# Nanobody substitutions against UPF0125 protein PCNPT3_07540

The target is UPF0125 protein PCNPT3_07540, from Alteromonadales: MSEMIDIEVVYGLPHKQVLLSVSVPEGSSIEQSLHLSGITQHFPQIIISEAKVGIFSRIEKLDYTLKAGDRIEIYRPLTADPKEMRKLRAAKMAQKNK

The starting nanobody, numbered sequentially along its chain: EVQLVESGGGLVQPGGSLTLSCAASGFTFSIDSFAWYRQAPGKKRELVAGISDRGTTRYADSVKGRFTISRDNAKNSVYLQMNSLRAEDTAVYYCAASVYDSDPGVIEEYWGQGTLVTVSS

Predicted structure:
Amino acid sequence: MSEMIDIEVVYGLPHKQVLLSVSVPEGSSIEQSLHLSGITQHFPQIIISEAKVGIFSRIEKLDYTLKAGDRIEIYRPLTADPKEMRKLRAAKMAQKNK
Amino acid sequence: EVQLVESGGGLVQPGGSLTLSCAASGFTFSIDSFAWYRQAPGKKRELVAGISDRGTTRYADSVKGRFTISRDNAKNSVYLQMNSLRAEDTAVYYCAASVYDSDPGVIEEYWGQGTLVTVSS
Repeated sequence: MSEMIDIEVVYGLPHKQVLLSVSVPEGSSIEQSLHLSGITQHFPQIIISEAKVGIFSRIEKLDYTLKAGDRIEIYRPLTADPKEMRKLRAAKMAQKNK
Repeated sequence: EVQLVESGGGLVQPGGSLTLSCAASGFTFSIDSFAWYRQAPGKKRELVAGISDRGTTRYADSVKGRFTISRDNAKNSVYLQMNSLRAEDTAVYYCAASVYDSDPGVIEEYWGQGTLVTVSS
């Protein structure tokens, strides 16, 4: 008999932030929990095995074992690093000021 | 640009108390979550406490009952009350925040520069 823990998943889109609450078996990994959450049913383009994820701002591996109350953060873009995101934001600001 | 600025670190005797503060500025949307991490020399950075936008908290086992995280959304600030300090709490403490940015539509992690806490006789 597995005990269940409550965790959350958060993901961002342009002008839309998605929060899912899910109960998963104690000992579940981030990867298992993302599958159980149904996030890919809401957003079929998310490829969980390639996702950049974290717990409370710390980037974590998909095999990280969750604890009750953890919030899984799915960072976008899934393959770009923060430096590339800063470049994209700077380019957008330059366009906006045109 | 988002900036996190920690304050409140210093030298304190075992059994003493200290309050850390972290102020966030430059964001365009509300902060999803705050956390305090710490890193002692030669150790991996570890989660001390986290607090969500709903006020749900999570603590490392080593600090439960001694440390309290809180946030003030009006000031975009997070606090760590540290009581009953021990030598093993000596570390650089880092504020971290997860920010939802609706343009380009991402959740991003941000880190402060750290504030040193030394617990010594």

All structures and outcomes here are computed predictions, untested by experiment.

## CDR3 and CDR2 along the target's loops and strands

Step 1, p.Val106Glu/p.Glu109Ser in CDR3, is expected to enhance affinity greatly. Val106 rests against target Arg76; glutamate keeps that contact, hydrogen-bonds to the Arg76 backbone and reaches target Tyr75. Ser109 stays against target Ser57 and adds a hydrogen bond to its backbone, which a short hydroxyl side chain may be better placed to make. Either substitution could supply the gain, and both enter the incumbent, the best design so far.

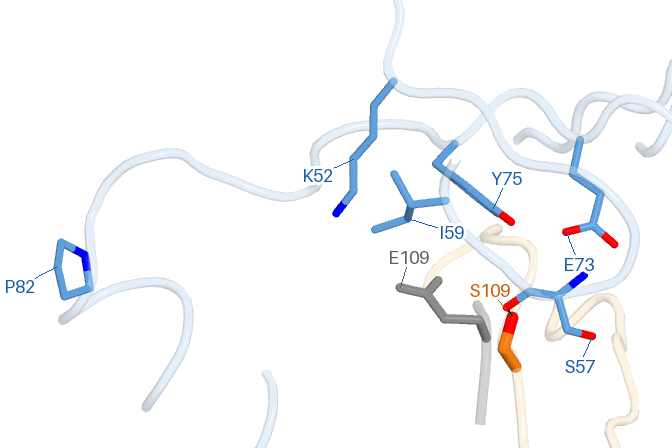
The p.Glu109Ser site, with the old side chain gray, the new one orange, and target residues including Ser57, Glu73 and Tyr75 blue. Dashes in these pictures mark polar contacts in a single prediction; the description keeps to bonds found in a majority of the models.

In step 2, p.Arg58Gly/p.Gly105Leu, affinity is expected to fall sharply. The binder's Arg58, in CDR2, lies against target Phe56, hydrogen-bonds to Tyr64 and forms a salt bridge with Asp70, work that needs a side chain. Binder Gly105 bonds to target Arg76 through its backbone. The variant cannot be placed reliably, so its contacts are unknown.

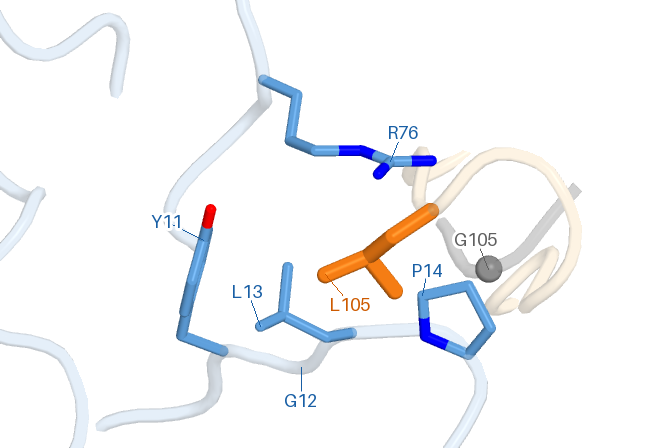
The p.Gly105Leu site beside target Leu13, Pro14 and Arg76.

Step 3 tries p.Arg54Asn/p.Tyr100Leu, which is expected to reduce affinity greatly. Binder Tyr100 lies along target Gly12 and Gln17 and hydrogen-bonds to the backbone of Leu13, His15 and Lys16. Leucine, with neither ring nor hydroxyl, only grazes Gly12. In CDR2, the shorter Asn54 loses arginine's bond to target Ser21 and most of its contact with Leu19, and the whole binder shifts.

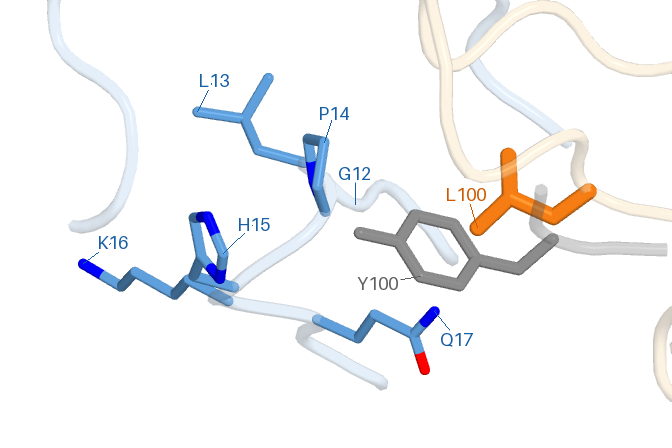
The p.Tyr100Leu site along target Gly12 to Gln17.

For step 4, p.Pro104Tyr/p.Gly105Gln, a large loss of affinity is expected. Both original CDR3 residues bond to target Arg76 through their backbones, and the variant has no dependable placement. Proline restricts a backbone while glycine permits unusual angles, so replacing both may reshape the loop.

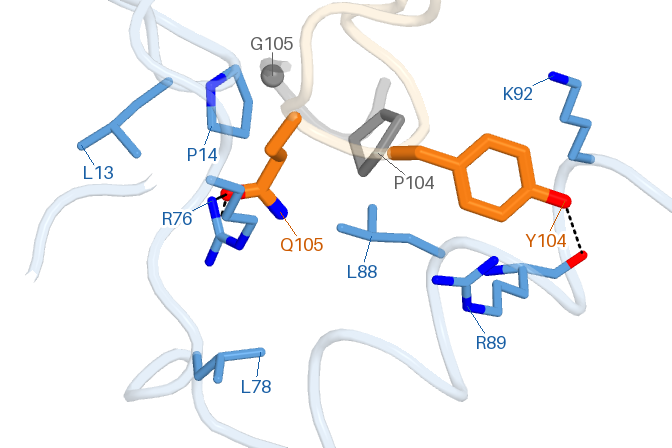
The p.Pro104Tyr/p.Gly105Gln pair near target Pro14, Arg76 and Leu78.

## Around target Phe56

Step 5, p.Ser52Thr/p.Glu108Leu, is expected to enhance affinity. In CDR2, Ser52 only brushes target Phe56 and Arg71, whereas threonine, one methyl group larger, settles against both. Binder Tyr37 also gains contact with target Phe56, although binder Glu106 loses its bond to target Arg76. Position 108 has no lasting target contact in either form, which points toward threonine without isolating it. Both substitutions are carried forward.

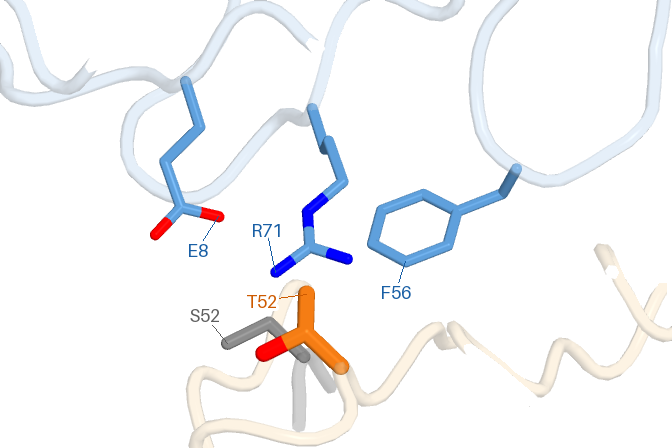
The p.Ser52Thr site facing target Glu8, Phe56 and Arg71.

With p.Gly50Ala/p.Tyr100Asp, step 6 is expected to reduce affinity greatly. Asp100 hardly reaches target Gln17 and makes none of tyrosine's bonds to the target backbone, so polarity alone seems insufficient. Ala50 in CDR2 meets target Phe56, but binder Ala35, Tyr37 and Leu47 lose that ring, perhaps because the added methyl displaces it.

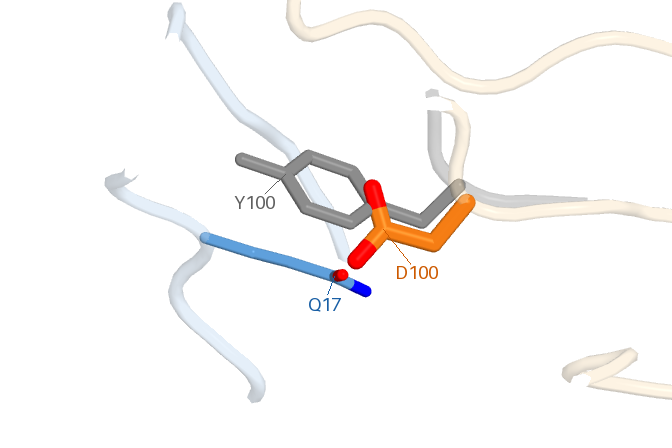
The p.Tyr100Asp site near target Gln17, with the old binder laid onto the new pose.

Step 7 makes p.Thr28Val/p.Gly50Leu, and expected affinity drops steeply. Thr28 in CDR1 has no lasting target contact, while Gly50 just skims target Phe56. No trustworthy complex emerges, but together with step 6 this suggests that glycine leaves room the ring needs.

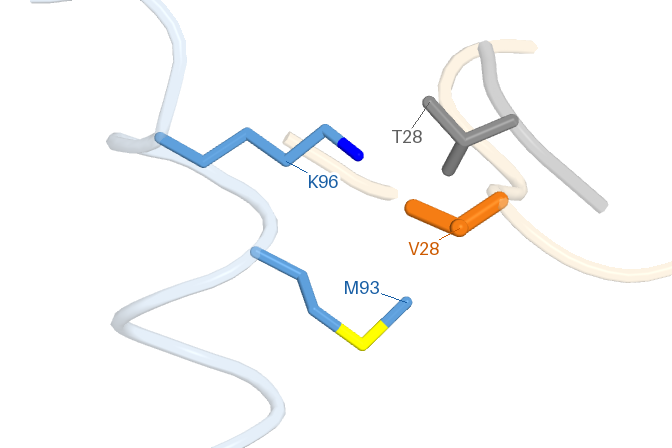
The p.Thr28Val site with target Met93 and Lys96, the variant laid onto the earlier pose.

## CDR3 between target Gly12 and Arg76

Step 8 introduces p.Phe27Tyr/p.Pro104Thr and is expected to enhance affinity. In the incumbent, Pro104 only brushes target Arg76; Thr104 bonds to it through its backbone, while binder Gly105 gives up such a bond. Position 27 in CDR1 makes no sustained target contact either way. This exchange does not clearly explain the gain. Both substitutions join the incumbent.

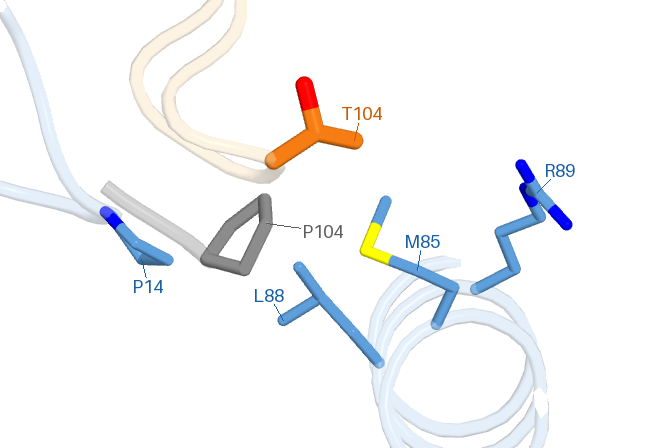
The p.Pro104Thr site near target Pro14, Met85, Leu88 and Arg89.

Step 9, p.Tyr100Leu/p.Ser109Pro, is expected to reduce affinity. Leu100 touches target Gln17 but makes none of tyrosine's hydrogen bonds. Pro109 rests on target Ser57 and Tyr75, without serine's bond to the Ser57 backbone. Binder Asp32 and Ser33 gain polar links to target Arg71 and Glu73, respectively, which may cushion the loss.

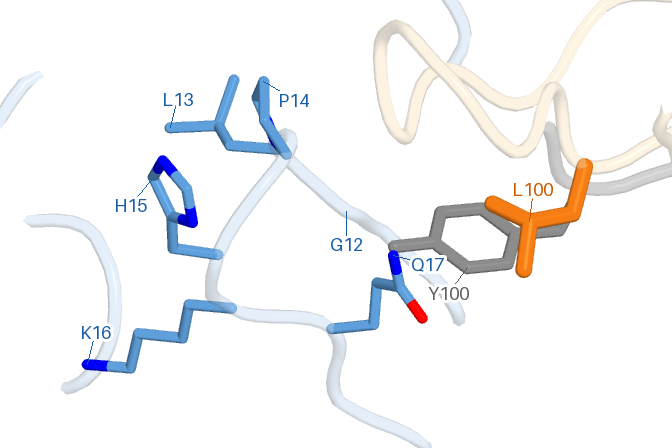
The p.Tyr100Leu site beside target Gly12, His15 and Gln17.

In step 10, p.Gly105Asp/p.Ile107Thr is expected to reduce affinity greatly. Ile107 spans target Val10, Glu73 and Tyr75, and the smaller, more polar threonine retains only Tyr75. Asp105 presses against target Leu13 and Pro14, while binder Tyr100 loses its bonds to target His15 and Lys16.

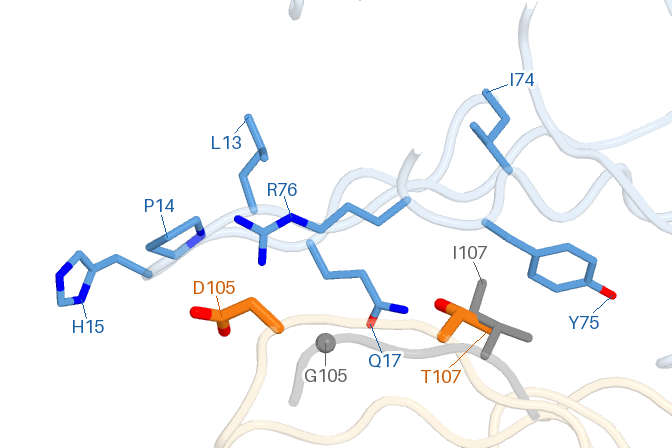
The p.Gly105Asp/p.Ile107Thr pair with target Leu13, Pro14 and Tyr75.

Step 11 brings p.Ala97Thr/p.Gly105His, with much weaker affinity expected. Thr97 preserves alanine's backbone bond to target Ser57. His105 leans on target Pro14, and binder Tyr100 loses the same bonds as in step 10. The repetition suggests that a side chain at 105 disturbs the tyrosine's seating.

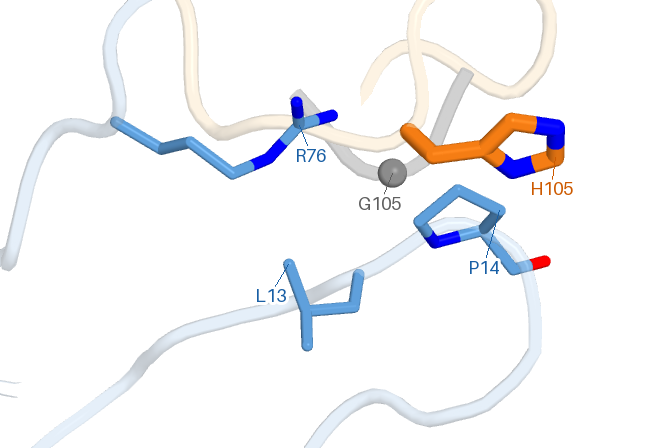
The p.Gly105His site with target Leu13, Pro14 and Arg76, the old binder laid onto the new pose.

## Target Ser57 and the charged patch from Asp70 to Glu73

For p.Arg58His/p.Tyr100Leu, step 12, the expected reduction in affinity is large. Binder His58 keeps contact with target Phe56 and bonds to the Gly69 backbone. Being shorter and mostly neutral, however, it plausibly cannot reproduce arginine's links to target Tyr64 and Asp70, both of which vanish. Leu100 again lacks tyrosine's hydrogen bonds, so the two costs cannot be separated.

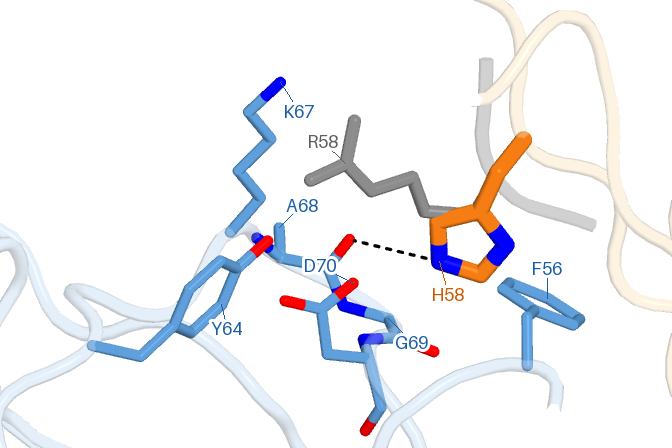
The p.Arg58His site among target Phe56, Tyr64, Gly69 and Asp70.

Step 13, p.Asp53Arg/p.Thr104Asn, is expected to lower affinity. Asp53 in CDR2 forms a salt bridge with target Arg71; reversing its charge removes that attraction, and the new arginine finds no stable partner. Asn104 only grazes target Arg76, losing threonine's backbone bond.

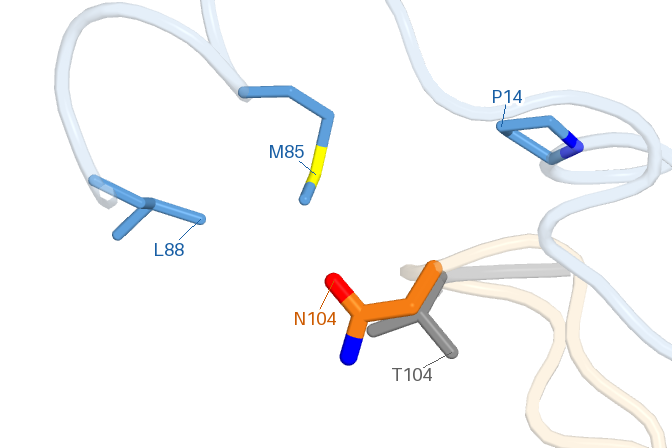
The p.Thr104Asn site near target Pro14, Met85 and Leu88.

Step 14 applies p.Tyr27Phe/p.Ser98Ile, and affinity is expected to decline sharply. Ser98 in CDR3 hydrogen-bonds to target Glu73 and to both the backbone and side chain of Ser57. Isoleucine trades this network for nonpolar contact with target Phe56, and binder Ala97 loses its own bond to Ser57. The restored Phe27 still has no lasting target contact.

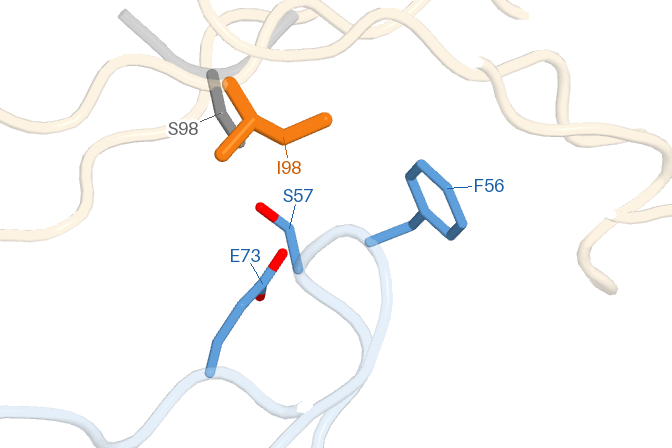
The p.Ser98Ile site with target Phe56, Ser57 and Glu73, the old binder laid onto the new pose.

In step 15, p.Ser33Arg/p.Ser102Lys is expected to reduce affinity greatly. Arg33 in CDR1 keeps serine's contact with target Phe56 and gains a salt bridge to Glu73, but sits near the positive Arg71. Lys102 retains the backbone pairing with target His15. Repulsion or crowding may outweigh the new bridge, and binder Ser98 also loses a bond to the target Ser57 backbone.

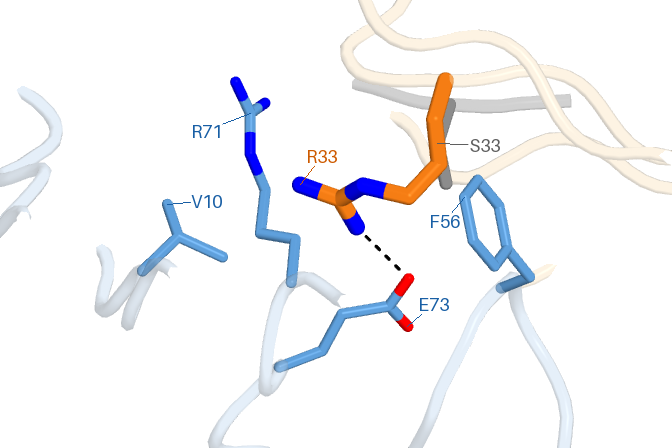
The p.Ser33Arg site among target Val10, Phe56, Arg71 and Glu73.

## Along target Gln17 and Leu19

With step 16, p.Arg54Tyr/p.Ala97Ser, a steep fall in affinity is expected. Binder Arg54 lies against target Leu19, and Ala97 bonds through its backbone to target Ser57. The variant's placement is too uncertain for contacts to explain the result.

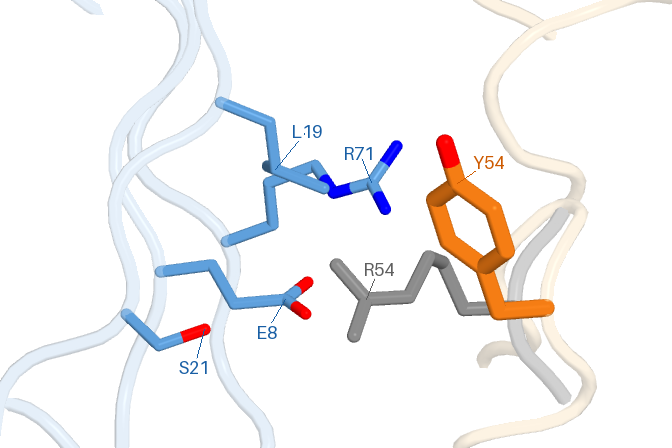
The p.Arg54Tyr site with target Glu8, Leu19, Ser21 and Arg71, the variant laid onto the earlier pose.

Step 17, p.Asp53Ile/p.Tyr100Leu, is expected to reduce affinity greatly. Uncharged Ile53 forfeits the salt bridge to target Arg71. Leu100 retains only its contact with target Gln17, and binder Ser102 loses its backbone pairing with target His15.

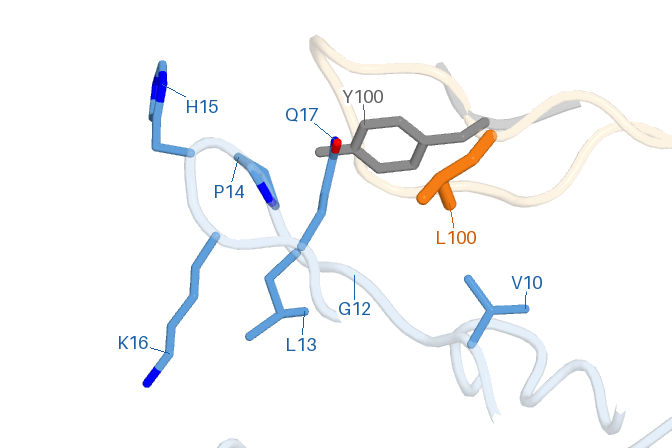
The p.Tyr100Leu site with target Val10 and Gly12 to Gln17.

## The whole interface

The best design carries p.Phe27Tyr/p.Ser52Thr/p.Pro104Thr/p.Val106Glu/p.Glu108Leu/p.Glu109Ser and is expected to bind far more tightly than the start.

Its sequence: EVQLVESGGGLVQPGGSLTLSCAASGYTFSIDSFAWYRQAPGKKRELVAGITDRGTTRYADSVKGRFTISRDNAKNSVYLQMNSLRAEDTAVYYCAASVYDSDTGEILSYWGQGTLVTVSS

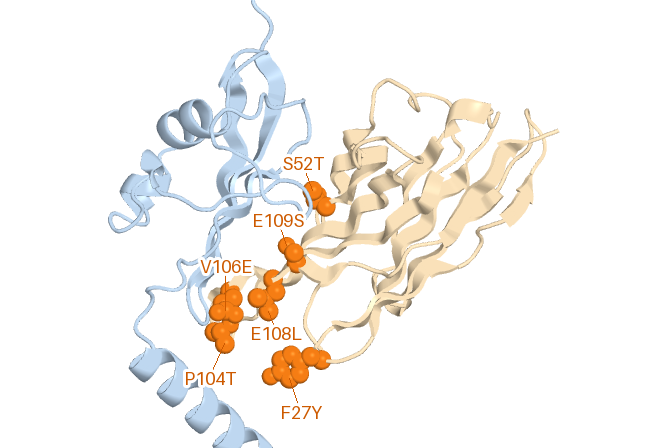
The final complex, target pale blue and binder pale orange, with side chains that differ from the start as orange spheres.

The predictions favor a binder that hydrogen-bonds to exposed target backbone and surrounds target Phe56, although paired substitutions leave each single preference an inference. In CDR3, they favor Tyr100 reaching the target backbone around His15, small hydroxyl side chains at 98 and 109 beside target Ser57, hydrophobic Ile107 over target Val10 and Tyr75, and Thr104 presenting its backbone to target Arg76. In CDR2, they favor compact Thr52 against target Phe56, acidic Asp53 opposite target Arg71, and long, basic Arg58 opposite target Asp70.

They argue against side chains at binder Gly50 and Gly105, positive charge at 33 or 53 near target Arg71, and nonpolar replacements for the hydrogen-bonding residues at 98, 100 and 109.